# Substitutions in a minibinder against a Nevskia thioredoxin family protein

The binder covers a surface made largely of loops on its target, a thioredoxin family protein from Nevskia. The start of a target helix contributes a valine and a tryptophan, while the surrounding loops offer backbone groups, nonpolar patches and charged side chains.

Target sequence: MSETLNETFNEVIPEVDTAELKAMIADHRMPLLVEYMADHCVWCQRLEPVLAATMDKFSTRVQLVKIDVELHPDAKPTDTPRSIPTIALYRNGRLIMTKSGMMQPQQLESFLKHWLDPANEGLN

Starting binder, a helical chain of 77 residues: GEKELVEELILENLELIKDNRDEFKSKEEMKEVLFHQVSIEMKIELRIKSLEEAKEYVIEKGYKEEAEELFEELMNQ

Structure prediction before any mutation:
Amino acid sequence: MSETLNETFNEVIPEVDTAELKAMIADHRMPLLVEYMADHCVWCQRLEPVLAATMDKFSTRVQLVKIDVELHPDAKPTDTPRSIPTIALYRNGRLIMTKSGMMQPQQLESFLKHWLDPANEGLN
Amino acid sequence: GEKELVEELILENLELIKDNRDEFKSKEEMKEVLFHQVSIEMKIELRIKSLEEAKEYVIEKGYKEEAEELFEELMNQ
């Protein structure tokens, strides 16, 4: 099947529901990066190509999924900013750090390099 | 309450617009994105049925007007 260059390649971010998200957080084999988003969110639409492109460098170290908080309003942790998008990094079933809003590729890479390091314990 | 929530949402979105100013064609586009994003976020928080109803709510409560006032205050420097 033919794919459009921009949309198809950049939108291979698996979308999950709440039950799938809980299962992935509980699976300690790899860190999990979650985008909390909504379909009509302008910042989300701009962030998702950046997320997808960055995973070319990090896919062996972290999994990326997204979840629609309009469809799943209780999925987002209560101790995170309420705006969308919010990315959240989980390691070993624990929320390590969040970042809300738009990020440039270098900011996202720095975020991942820092918080994937086990020495950095994150939210305590 | 709701007033503190909406002010938080406005300020967070203004920070994002400010940090990405060069990606917008005009102040009118910036204001449209601000209104649109605050409306989506209020839709989610208040469980409003549709985006159109959320936009109406945001207008009727004066939140769009407040967002534009803060925009002019913070983005016209």

All structures and outcomes here come from computational prediction, and none has been measured in an experiment. Each step makes a substitution in the best design so far, the incumbent, and is judged against it.

## Step 1: L9E

L9E, in the binder's first helix, ranks far worse than the starting design. Leu9 rests against the target's Ser83, whereas the glutamate variant cannot be placed on the target with confidence. The likely cost is putting a charge where a nonpolar side chain is partly shielded from water.

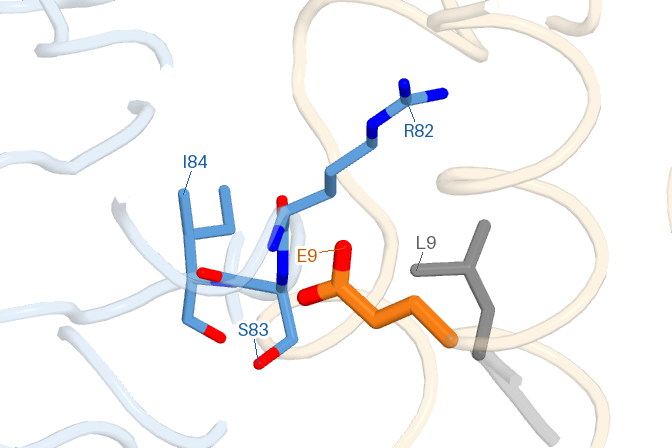
L9E laid onto the earlier pose, with the old side chain gray, the new one orange, and target residues Arg82, Ser83 and Ile84 blue. The close-ups each come from a single predicted structure, whose polar contacts are dashed; the text counts only contacts that most of the models share.

## Step 2: Q37Y

Q37Y, in the second helix, is expected to reduce affinity sharply. Gln37 lies against the target's Cys41 and Trp43 and hydrogen-bonds to the backbone of Val42. With tyrosine, no reliable binding arrangement emerges, plausibly because the ring can reproduce neither the amide's fit nor its bond.

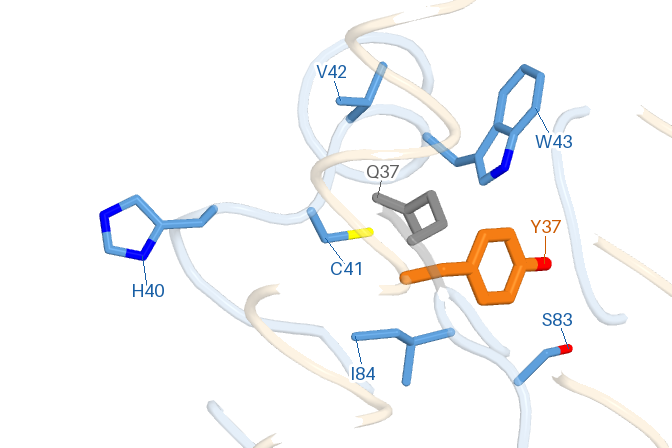
Q37Y laid onto the earlier pose, beside target residues Cys41, Val42 and Trp43.

## Step 3: E12Q

E12Q leaves the ranking about level and is not kept. Both glutamate and glutamine at this first-helix position hydrogen-bond to the target's Ser83, so the negative charge seems to matter little.

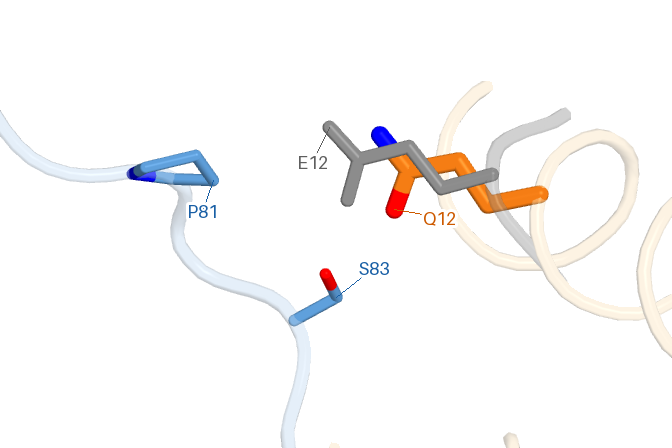
E12Q with target residues Pro81 and Ser83.

## Step 4: L51Y

L51Y, in the third helix, performs much like the incumbent in silico and is set aside. Leu51 has no lasting target contact, and tyrosine only grazes the target's His40. Elsewhere, binder Leu9 and Ile40 lose touch with target Ser83 and Cys41, respectively, and binder Glu45 loses its salt bridge to Arg82. The contacts do not explain why the ranking holds.

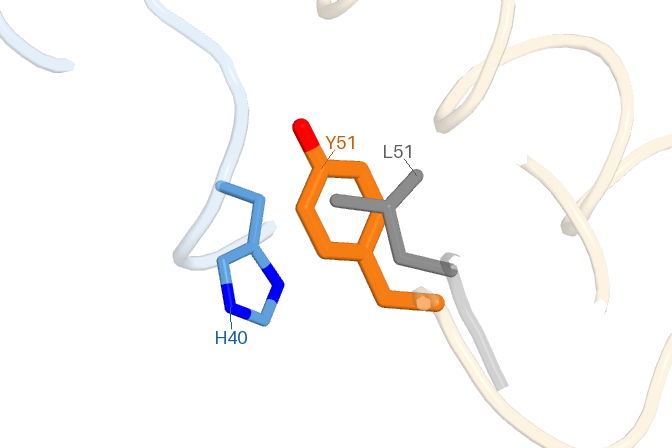
L51Y with the target's His40.

## Step 5: I40W

With I40W, the design is expected to be a much weaker binder. Ile40, in the second helix, sits against the target's His40 and Cys41. The tryptophan variant yields no dependable complex, suggesting that an indole ring is too large here.

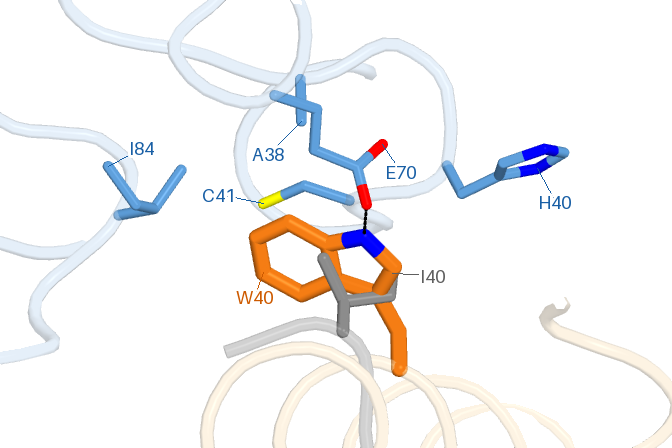
I40W among target residues Ala38, His40, Cys41, Glu70 and Ile84.

## Step 6: E29D

E29D makes no appreciable difference in silico, so the starting design remains the incumbent. Neither side chain at this second-helix position steadily engages the target, and the substitution preserves the charge.

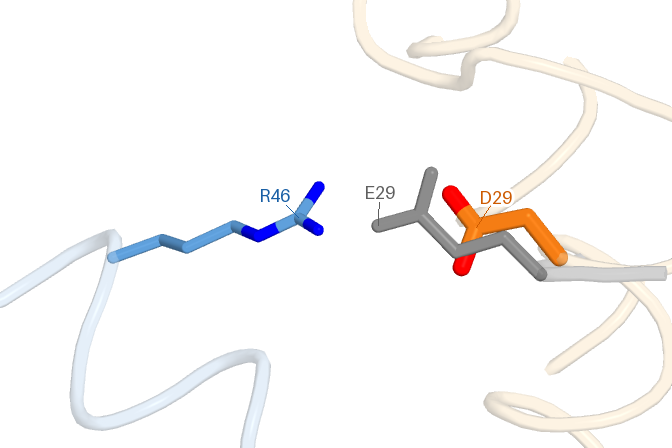
E29D with the target's Arg46.

## Step 7: I40L

I40L outperforms the starting design in silico and becomes the incumbent. Isoleucine touches the target's His40 and Cys41, while leucine retains Cys41 without His40. The two side chains have the same volume, but leucine branches farther from the backbone and generally favors helices. Shape or helix stability may therefore supply a gain that the contacts alone do not explain.

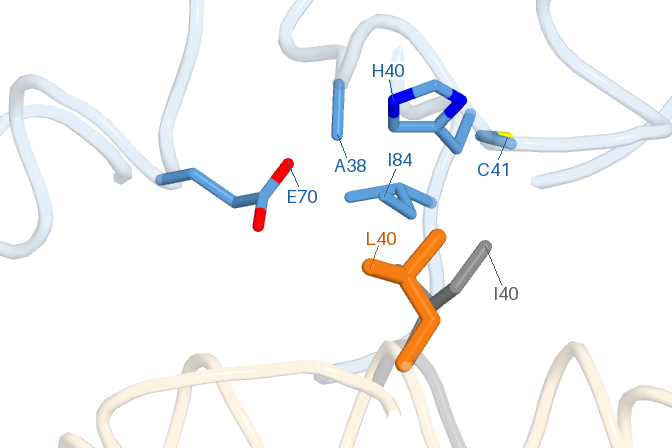
I40L among target residues Ala38, His40, Cys41, Glu70 and Ile84.

## Step 8: L16N

L16N, in the first helix, is expected to enhance affinity and is carried forward with I40L. Leu16 lies across the target's Trp43, Gly101 and Met102. Asparagine stays against Trp43 and hydrogen-bonds to the Met102 backbone, while the binder's Asn20 gains a hydrogen bond to target Gln104. This loop appears to suit a small polar partner better than a purely hydrophobic one.

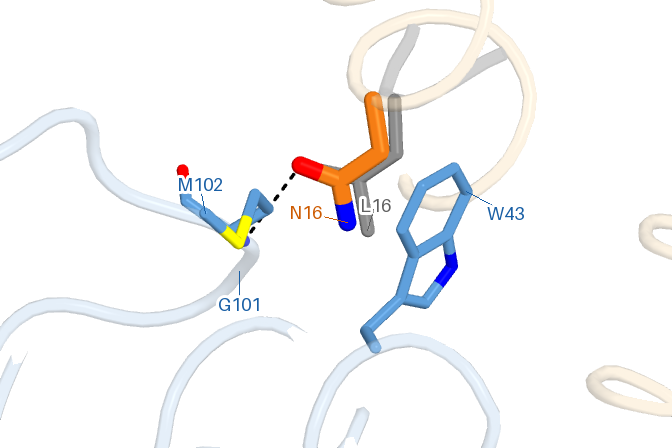
L16N with target residues Trp43, Gly101 and Met102.

## Step 9: E41D

E41D underperforms the incumbent by a wide margin in silico. From the second helix, Glu41 contacts the target's Ser83 and Ile84 and hydrogen-bonds to the Ile84 backbone. Aspartate retains only the Ser83 contact. It has the same charge but is one methylene shorter, so reach is probably what matters.

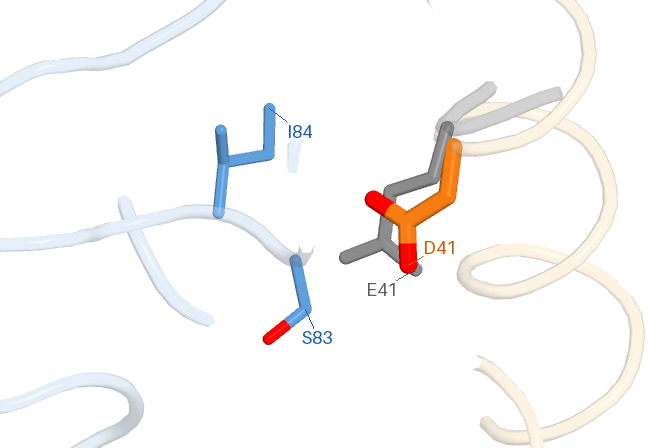
E41D with target residues Ser83 and Ile84.

## Step 10: V33F

V33F, also in the second helix, ranks worse. Val33 meets the target's Val42 and Trp43, but phenylalanine meets only Trp43. The binder's Glu12 gains contact with target Pro81 and a hydrogen bond to the Arg82 backbone, and binder Asn20 bonds to the Met102 backbone. Meanwhile, binder Asn13 and Ile17 let go of Trp43, and binder Glu23 loses its salt bridge to Arg46. The larger ring seems to shift the first helix unfavorably.

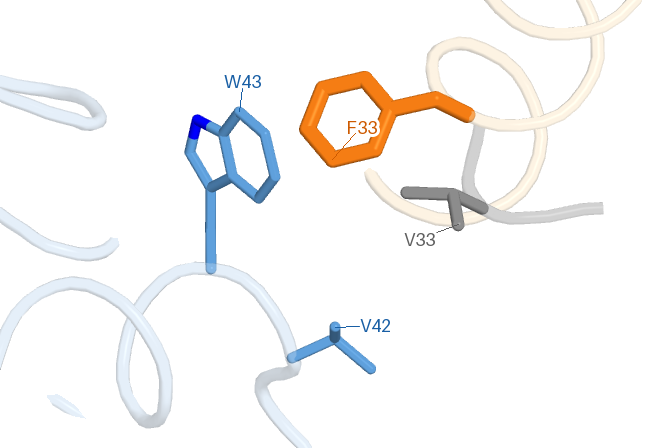
V33F with target residues Val42 and Trp43.

## Step 11: L40F

A large drop in affinity is expected from L40F. In the incumbent, Leu40 touches the target's Cys41 and Glu70, and phenylalanine adds Ala38, His40 and Ile84. However, binder Val33 parts from target Val42, binder Gln37 parts from Cys41, and binder Arg47 loses its salt bridge to Asp74. A new hydrogen bond from binder Glu8 to the Arg82 backbone does not compensate. As with tryptophan, aromatic bulk probably keeps the helix from seating well.

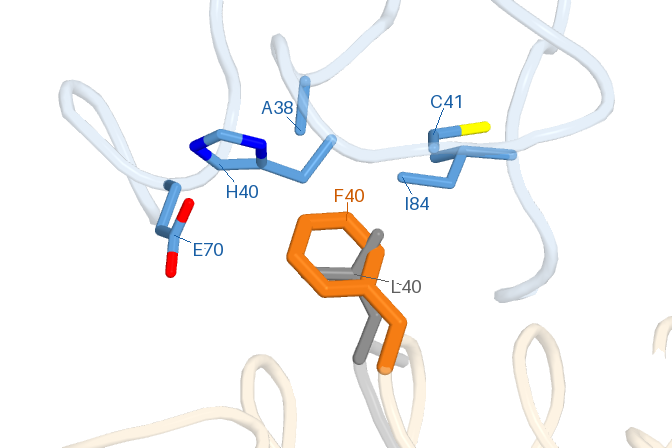
L40F among target residues Ala38, His40, Cys41, Glu70 and Ile84.

## Step 12: Q37V

Q37V ranks far below the incumbent. Gln37 now contacts the target's Cys41, Val42 and Trp43, still bonding to the Val42 backbone, while the valine variant has no convincing placement. Valine is short and its side chain cannot hydrogen-bond, so excess bulk is unlikely to be the only hazard here.

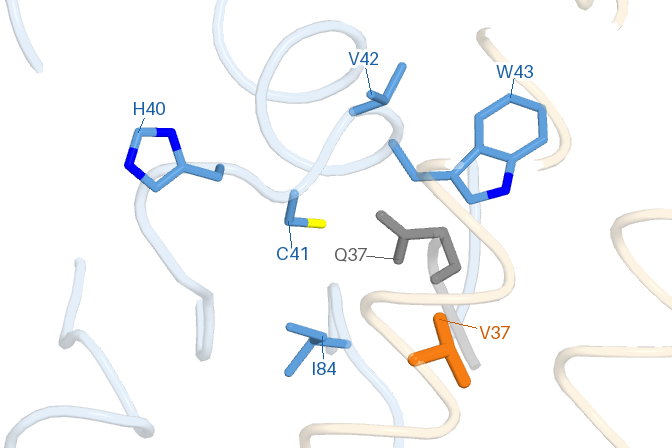
Q37V with target residues Cys41, Val42 and Trp43.

## Step 13: I44V

I44V is expected to leave affinity about unchanged and is not adopted. Ile44, late in the second helix, touches the target's Val69 and Glu70. Valine keeps only Val69, while binder Leu40 picks up target Ala38, perhaps offsetting the missing methyl group.

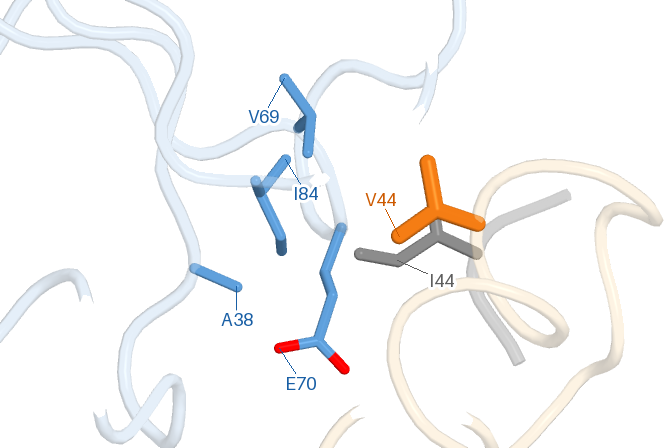
I44V with target residues Ala38, Val69, Glu70 and Ile84.

## Step 14: N20K

The N20K variant is expected to be a weaker binder. Asn20, in the first helix, hydrogen-bonds to the target's Gln104, whereas lysine leans against Met102. Contact from a long, flexible side chain may be a poor exchange for that bond.

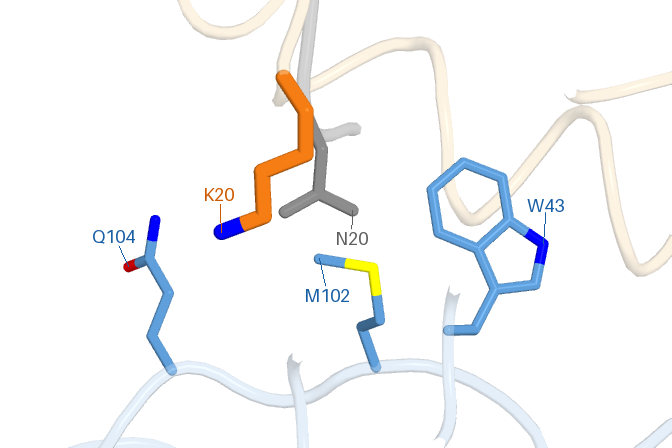
N20K with target residues Trp43, Met102 and Gln104.

## Step 15: Q37K

In silico, Q37K underperforms heavily. Glutamine's fit against the target's Cys41, Val42 and Trp43 gives way to an uncertain binding mode. Lysine has length and can donate hydrogen bonds, but it is charged and cannot accept them. Together with tyrosine and valine, it points to a preference for the neutral amide.

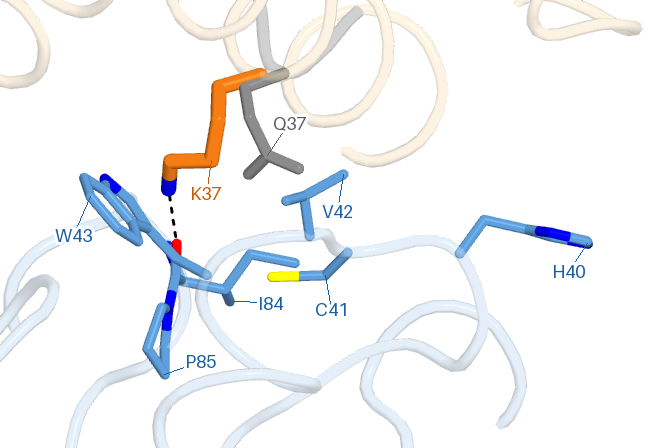
Q37K with target residues Cys41, Val42, Trp43 and Pro85.

## Step 16: E12A

E12A ranks better and joins I40L and L16N in the incumbent. Glu12 touches and hydrogen-bonds to the target's Ser83, which alanine hardly reaches. One helical turn away, the binder's Glu8 gains a hydrogen bond to the backbone of target Arg82. Since glutamine changes little in the starting design, the benefit probably comes from alanine's small size or helix preference rather than from charge removal alone.

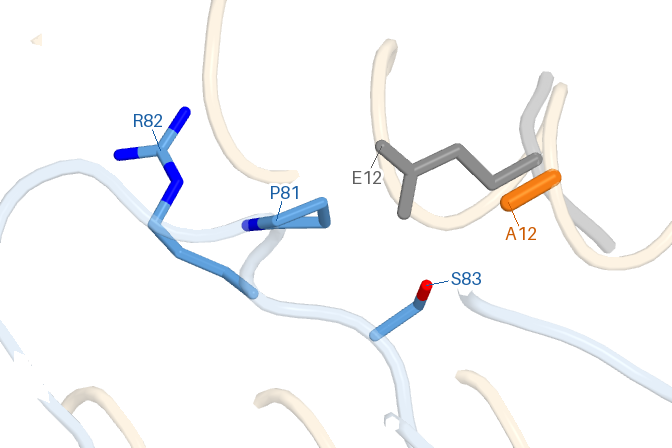
E12A with target residues Pro81, Arg82 and Ser83.

## Step 17: Q37V

Q37V, now made alongside Ala12, again ranks far worse. Glutamine contacts the target's Cys41, Val42 and Trp43, and with valine no trustworthy complex is predicted. The change in the first helix apparently cannot make up for losing the amide that bonds to the Val42 backbone.

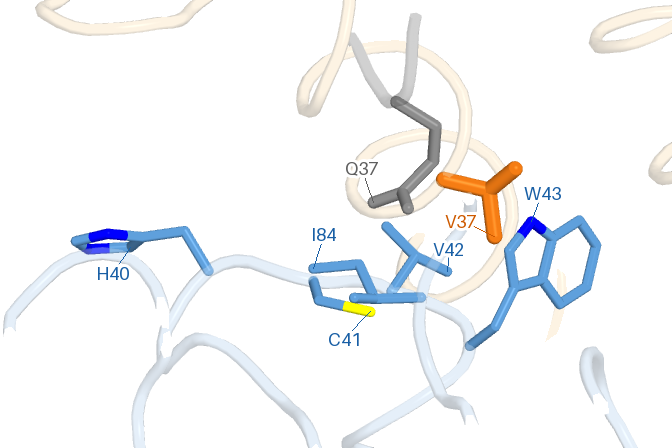
Q37V laid onto the earlier pose, beside target residues Cys41, Val42 and Trp43.

## E12A/L16N/I40L

The best design overall carries E12A/L16N/I40L. It ranks far better than the start, and its interface is predicted with confidence.

Final sequence: GEKELVEELILANLENIKDNRDEFKSKEEMKEVLFHQVSLEMKIELRIKSLEEAKEYVIEKGYKEEAEELFEELMNQ

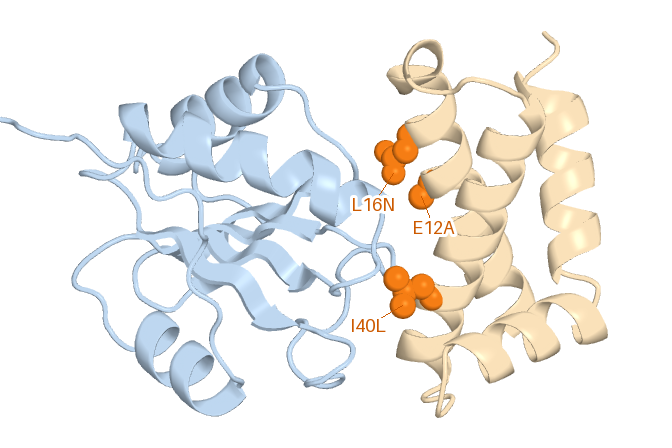
The whole final complex, with the target pale blue, the binder pale orange and the E12A/L16N/I40L side chains as orange spheres.

## What this target wants from a binder

The predictions favor polar side chains that reach the target's backbone: binder Gln37 to Val42, Glu41 to Ile84 and Asn16 to Met102. Position 37 appears to need glutamine's amide, and position 41 glutamate's length. At binder position 20, asparagine is preferred to lysine, although its bond to target Gln104 is not a steady feature of the final complex.

Around these bonds, the predictions favor modest aliphatic side chains: binder Leu9 by target Ser83, Val33 by Val42 and Trp43, and Leu40 by Cys41. Binder position 44 accepts isoleucine or valine, and position 12 does best with alanine among the residues tried.

The modelled interface also surrounds target Trp43 with binder Asn13, Ile17 and Phe24. Binder Glu8, Glu23, Lys43 and Arg47 form salt bridges with target Arg82, Arg46, Glu70 and Asp74, respectively. None of these binder positions is tested by substitution.

The predictions disfavor aromatic rings at binder positions 33 and 40, a negative charge at 9, a shorter acid at 41, and every replacement tried at 37.